Client: The target is a CoA-binding protein from Spirochaetales: MTNPAERTVVVLGASDRTDRYSNRAVKELLAHGFKTIPVHPTVKTVYGLPVVPNLDSISPGVDTLTVYVSSQHASPMKESILKLKPKRVIFNPGAENEELEKALDREGIPWMHTCSLVLLSTGRF

The starting nanobody, numbered sequentially along its chain, is: DVQLVESGGGLVQPGGSLRLSCAASESIANIYFIAWYRQGPGEQRELVAVIWFNDIKAYADSVKGRFTISRDNAKNMVYLLMSNLRPEDTAVYYCNRDVNGPWGQGTQVTVSS

Backbone model:
């Protein structure tokens, strides 16, 4: 496992509402030392971080894309996700996306259905 | 705490170019991110561009393709190269490493014929 500080994690659907799992995911990623890029179309800031409005202008170099948006919202982002070239994609509960999963398979990008918070709390992230 | 000072603003005609500078008081090599924001008259401050520690970059849609963020770790500088400027780019520009503050004085960019 590489040092968390060398691993950049994009949180797609990062909310500024503290009652959302995606909000807690940003908080816990930071607490575990990961470089974290929150993405949301309208949220401006979360935990002192700038929120990027979309994936289109994020340059490659991302270790993990963790998805907190439904397949309806994520499917139009397929090309942006492929251009991002994350080393892996995590689909959190409710974010499962068969179309995107097939595209990731074709590009050789590993993916999984799991809870990022559980991975963080168990040291498996 | 690292202090960031903006400079390089000015008056420029539409279509022109400017390079803004963000001078850091200490090494920027390991700073998590440095971002440029802008605030136009009567508007909220908005993100323009971000550069992260590992040179990952991101841009607001309104400036993508026209602005380039970069850094020079040896000089402790972050730059915003603005090209093909438009009147709507008129704003005070800020560089920042923590959106909860503190914010510097910024540097005024005015795009006017």
């Amino acid at each position: 496992m590489t040092n968390p500080a060398e691993r950049t994690v994009v949180v797609l659907g990062a909310s500024d509402r503290t009652d959302r799992y995606s909000n807690r995911a940003v908080k816990e990623l930071l607490a575990h030392g990961f470089k974290t890029i929150p993405v949301h179309p309208t949220v401006k800031t979360v935990y002192g971080l700038p929120v990027v409005p979309n994936l289109d202008s994020i340059s490659p170099g991302v270790d993990t894309l963790t998805v907190y948006v439904s397949s309806q919202h994520a499917s139009p982002m397929k090309e942006s996700i492929l251009k991002l070239k994350p080393k892996r994609v995590i689909f959190n509960p409710g974010a499962e996306n068969e179309e995107l999963e097939k595209a990731l398979d074709r590009e050789g990008i590993p993916w999984m259905h799991t809870c990022s918070l559980v991975l963080l709390s168990t040291g498996r992230f | 705490d690292v202090q960031l000072v903006e400079s390089g603003g000015g008056l420029v005609q539409p279509g022109g170019s400017l390079r803004l500078s963000c001078a850091a008081s200490e090494s920027i090599a390991n700073i998590y991110f440095i971002a440029w924001y802008r605030q136009g008259p009567g508007e909220q401050r908005e993100l323009v561009a971000v550069i992260w520690f590992n040179d990952i970059k991101a841009y607001a849609d309104s400036v993508k393709g026209r602005f380039t963020i970069s850094r020079d770790n040896a000089k402790n500088m972050v730059y915003l190269l603005m090209s093909n400027l438009r009147p709507e780019d008129t704003a005070v520009y800020y560089c920042n490493r923590d959106v909860n503050g503190p914010w510097g004085q910024g540097t005024q960019v005015t795009v006017s014929s």

Consultant: The structures and binding effects we discuss are inferred by computation, and none is an observation.

Client: The first trial is K57T, in the binder's CDR2. What happens?

Consultant: It comes out ahead in the prediction and becomes the template, the design to beat. Both lysine and threonine hydrogen-bond to target S59 through their backbone, so the contacts don't explain the gain. Threonine's short, branched side chain may favor the extended backbone shape this pairing needs.

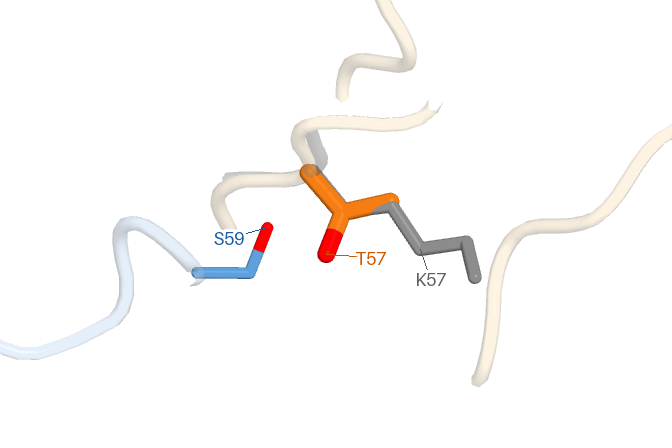
K57T beside target S59, with the old side chain gray, the new one orange and target residues blue. Throughout, dashed lines are the polar contacts of just the one model drawn; the text counts only contacts that most of the models share.

Client: What about Y32N in CDR1?

Consultant: Predicted binding is greatly improved, and the mutation joins the template. Tyrosine lies against target L30, K35 and L49 and hydrogen-bonds to the backbone of T36, whereas asparagine only grazes K35 and L49. Lost contacts don't account for a gain, but the bulky ring may be an awkward fit here.

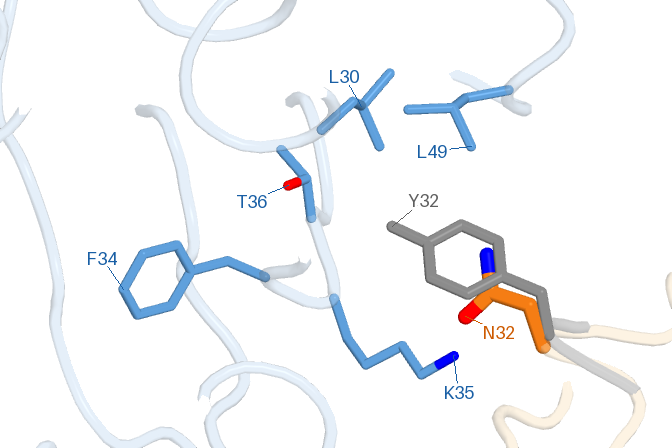
Y32N with target L30, F34, K35, T36 and L49.

Client: And its neighbor, F33Y?

Consultant: Predicted binding is essentially unchanged, so F33 stays. Phenylalanine rests on target L49 and P50. Tyrosine keeps P50 and gives up L49, adding a hydrogen bond to the backbone of target G48. Meanwhile, binder V99 loses its own backbone bond to G48 and its contact with P50, so the exchange seems to cancel out.

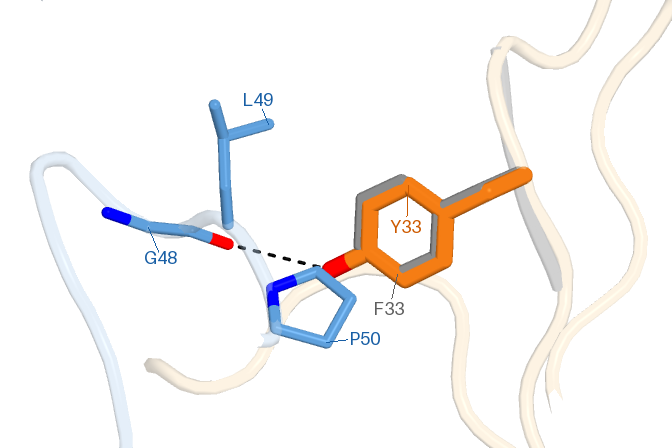
F33Y with target G48, L49 and P50.

Client: How does V99T fare in CDR3?

Consultant: It ranks higher and is carried forward. Valine sits against target T45, G48 and P50, with a backbone-to-backbone hydrogen bond to G48. Threonine has nearly the same shape and preserves all this, while its hydroxyl allows a further bond to the G48 backbone. That addition is the likely source of the gain.

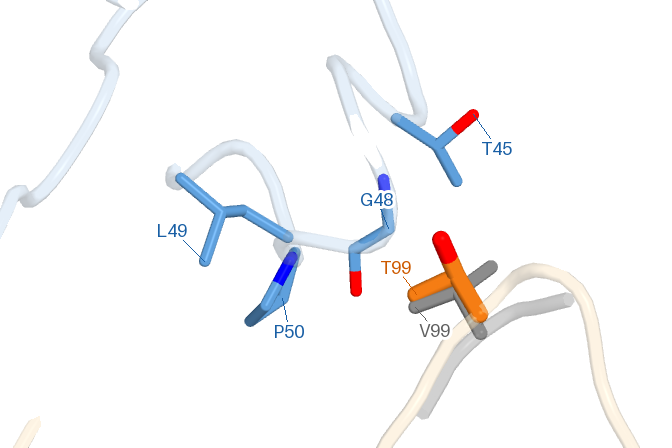
V99T with target T45, G48, L49 and P50.

Client: What does T99D do at that position?

Consultant: It scores far below the template. Aspartate makes no lasting target contact, forfeiting threonine's packing and its bonds to G48. Its charge is probably a poor match for backbone carbonyls and a proline ring. Binder W52 also leaves target V52, and a new salt bridge between binder K64 and target D56 doesn't make up the difference.

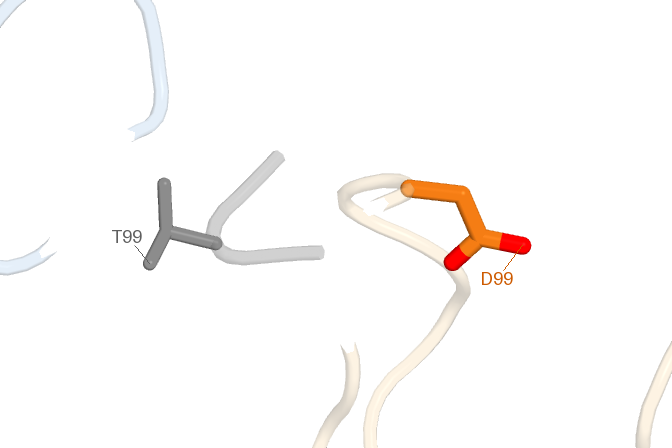
T99D, with the old binder overlaid on the new pose and no target residue near enough to draw.

Client: What about D98T, one step back along CDR3?

Consultant: It ranks about level, and the template keeps D98. Aspartate only brushes target G48, and threonine has no stable contact. Binder T99 gains target L49 but loses its backbone pairing with G48, while binder L47 and F53 lose target P50 and E6, respectively. These shifts have little net effect on the prediction.

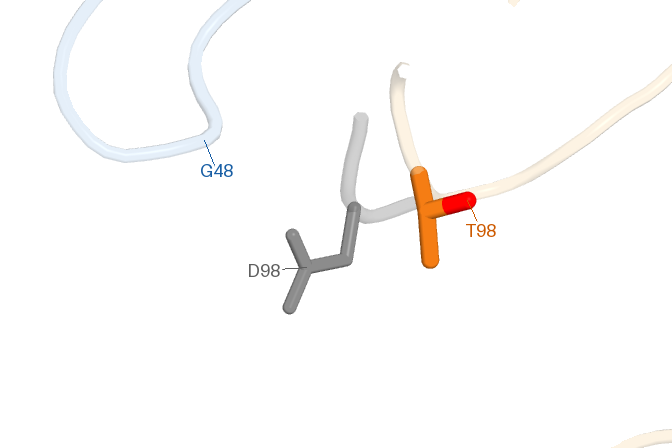
D98T near target G48.

Client: How does W52R in CDR2 compare?

Consultant: It ranks far worse. Tryptophan covers target I37 and V52, but with arginine the complex cannot be modelled reliably, so I can't describe new contacts. Replacing a broad ring with a flexible, charged chain plausibly removes a hydrophobic anchor.

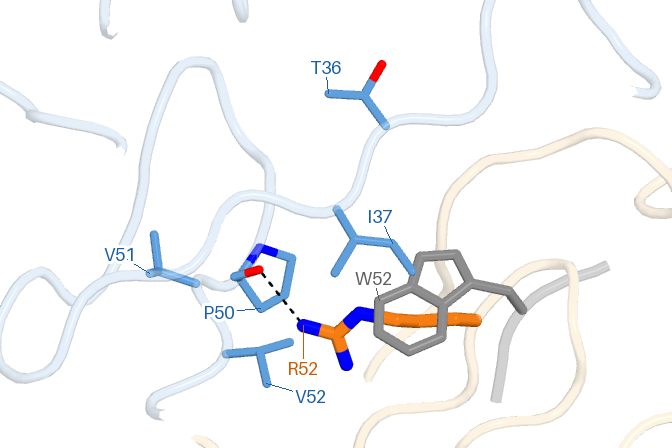
W52R with target T36, I37, P50, V51 and V52.

Client: Back in CDR3, what is the result of T99M?

Consultant: Predicted binding is reduced. Methionine retains target T45 and G48, including the backbone pairing, but lacks threonine's extra hydrogen bond. Both it and binder framework residue L47 lose touch with target P50. This spot appears to suit a compact side chain with a hydroxyl.

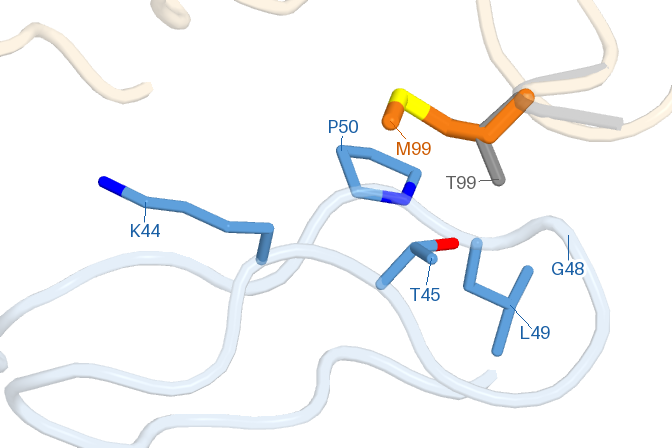
T99M with target K44, T45, G48, L49 and P50.

Client: And F33V in CDR1?

Consultant: That comes out behind in the prediction. Valine reaches target P50 but not L49, which phenylalanine also covers. Binder T99 loses P50 too, and binder F53 loses target E6. Since tyrosine is tolerated, an aromatic ring seems to fill this space better than a small branched group.

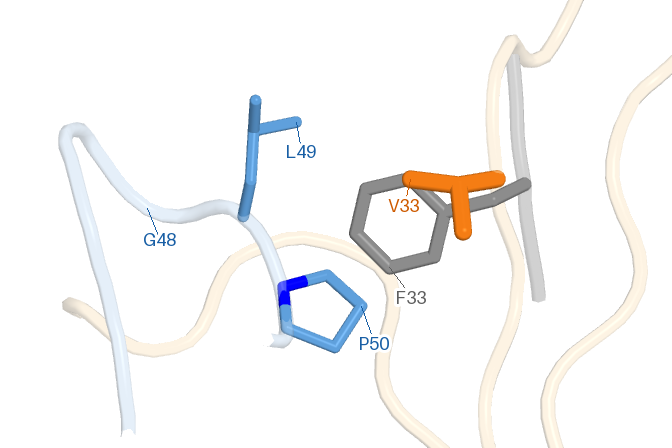
F33V with target G48, L49 and P50.

Client: What happens with F53Y in CDR2?

Consultant: It scores about the same as the template and isn't adopted. Phenylalanine leans on target E6 and K35. Tyrosine keeps K35 and forms hydrogen bonds to target T8 and the backbone of A5 and E6. These may only repay the cost of taking the polar groups away from water.

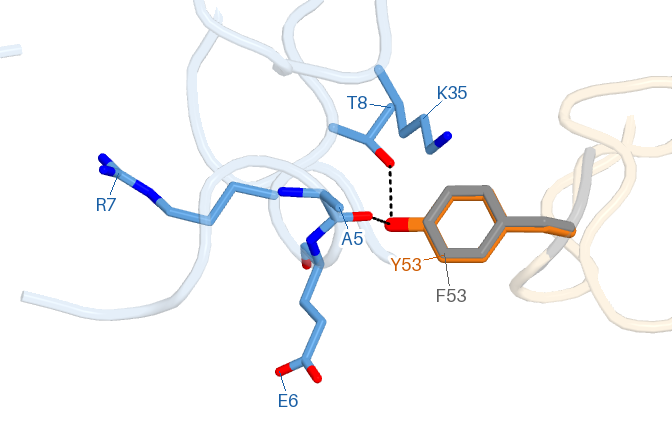
F53Y with target A5, E6, R7, T8 and K35.

Client: How about Y59N, further along CDR2?

Consultant: Predicted binding is sharply reduced. The backbone hydrogen bond to target S57 survives, but asparagine doesn't replace the ring's packing against that serine, and binder K64 loses contact with it as well. The tyrosine probably supports this whole corner of the interface.

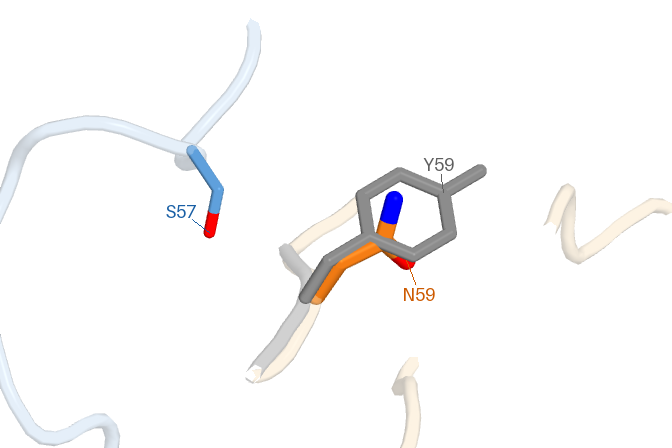
Y59N beside target S57.

Client: What does T57F do in the same loop?

Consultant: It ranks lower. Phenylalanine keeps threonine's backbone bonds to target S59 and adds packing against it. However, binder Y59 no longer rests on target S57, and binder F53 loses target E6. Accommodating the ring may nudge the loop out of place.

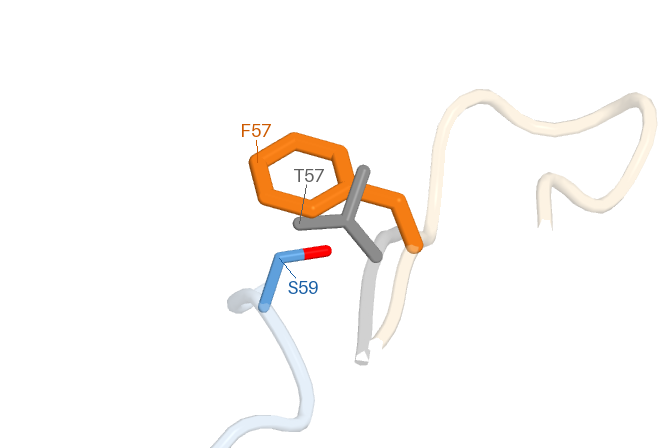
T57F beside target S59.

Client: And T57Y?

Consultant: This also scores below the template. Tyrosine repeats phenylalanine's pattern, keeping the bonds and adding packing at target S59 while the same contacts with target S57 and E6 disappear. With lysine also behind threonine, the position seems to prefer a short side chain.

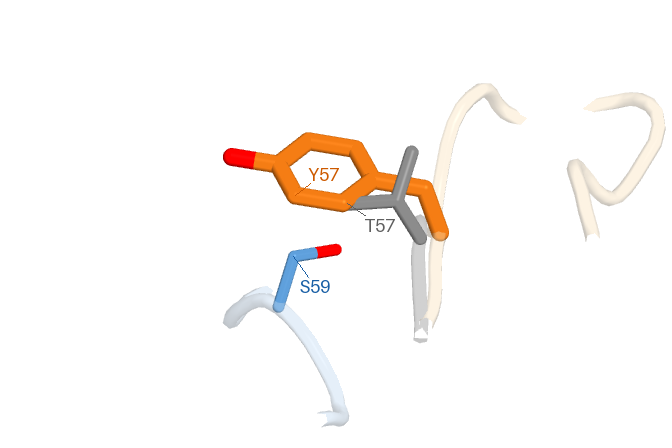
T57Y beside target S59.

Client: What about A58G, next door in CDR2?

Consultant: It comes out far behind in the prediction. Alanine's methyl group nestles against target V52 and I58, whereas glycine merely skims target S57. Binder F53 and T99 also lose target E6 and P50, respectively. Removing the methyl probably leaves a hydrophobic gap and loosens the backbone.

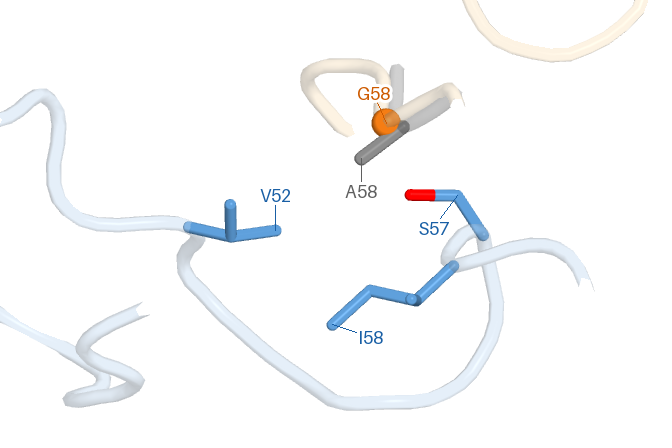
A58G with target V52, S57 and I58.

Client: How does I56Q do, also in CDR2?

Consultant: It ranks much lower. Isoleucine fits against target T8 and G61. Glutamine turns to target S59, touching it and forming hydrogen bonds, and binder Y59 gains a backbone pairing with target S57. But binder W52, F53 and Y59 lose their packing with target V52, E6 and S57, respectively. The new polar bonds apparently can't replace that close fit.

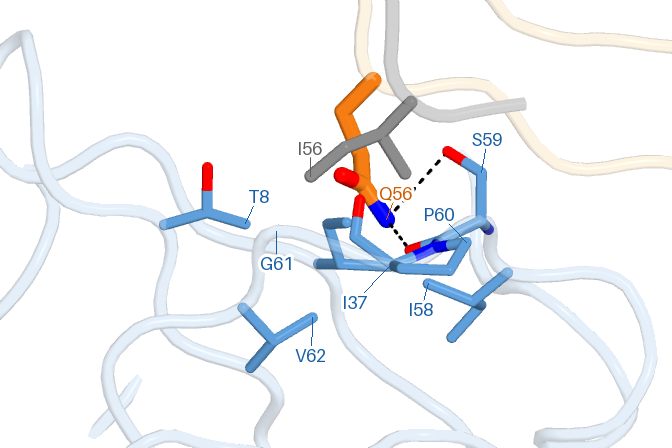
I56Q with target T8, I37, I58, S59, P60, G61 and V62.

Client: What is the outcome of D98V in CDR3?

Consultant: It ranks worse. Aspartate's light touch on target G48 disappears, and valine finds no lasting partner. Binder T99 picks up target L49, but binder F33 loses it, and binder L47 and F53 lose target P50 and E6. Threonine here causes similar shifts without a penalty, so the contacts explain little. An exposed position may simply prefer a polar residue.

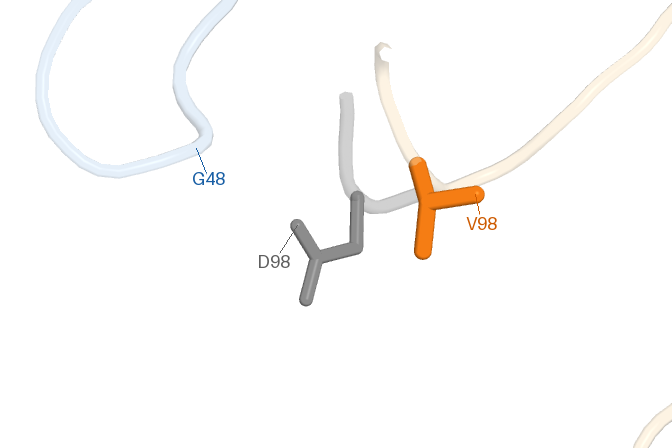
D98V near target G48.

Client: And A58N in CDR2?

Consultant: Predicted binding is greatly reduced. Asparagine keeps alanine's contacts with target V52 and I58 and adds S57. However, binder W52 shifts from target V52 to P50, and binder Y59 loses both its bond and its packing with target S57. The larger, polar group probably crowds a small hydrophobic space that glycine underfills.

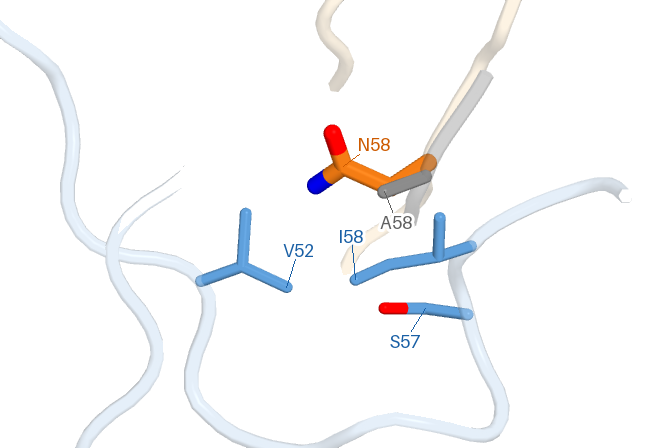
A58N with target V52, S57 and I58.

Client: Which design is best overall?

Consultant: The template carrying Y32N+K57T+V99T ranks far better than the start, and its interface is confidently predicted.

Its sequence is: DVQLVESGGGLVQPGGSLRLSCAASESIANINFIAWYRQGPGEQRELVAVIWFNDITAYADSVKGRFTISRDNAKNMVYLLMSNLRPEDTAVYYCNRDTNGPWGQGTQVTVSS

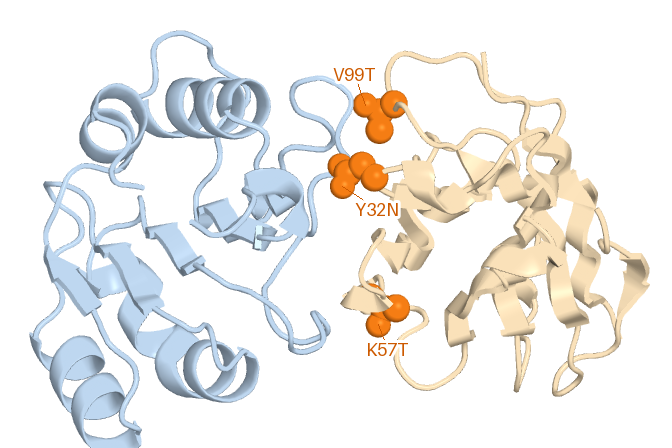
The final complex, with the target pale blue, the binder pale orange and the mutated side chains as orange spheres.

Client: What does this target want from a binder?

Consultant: The predictions favor a close hydrophobic fit flanked by backbone hydrogen bonds. In CDR2, they favor W52 over target I37 and V52, nonpolar I56 against target T8 and G61, and an alanine-sized residue at 58 against target V52 and I58. Short T57 and aromatic Y59 suit the target loop holding S57 and S59.

Around target G48 to P50, they favor a ring at binder position 33 and a compact, neutral threonine at 99. Binder position 32 does better with asparagine than tyrosine, 53 accepts phenylalanine or tyrosine, and 98 seems to prefer polarity. Binder L47 and V50 also touch target P50, while binder N54 and D61 hydrogen-bond to target T8 and N54, respectively, though these binder positions are untested.

The changes that the predictions disfavor are arginine at 52, aspartate or methionine at 99, rings at 57, glutamine at 56, resizing 58 and shrinking the rings at 33 or 59. An added contact is no guarantee of better predicted binding, especially when neighboring residues lose theirs.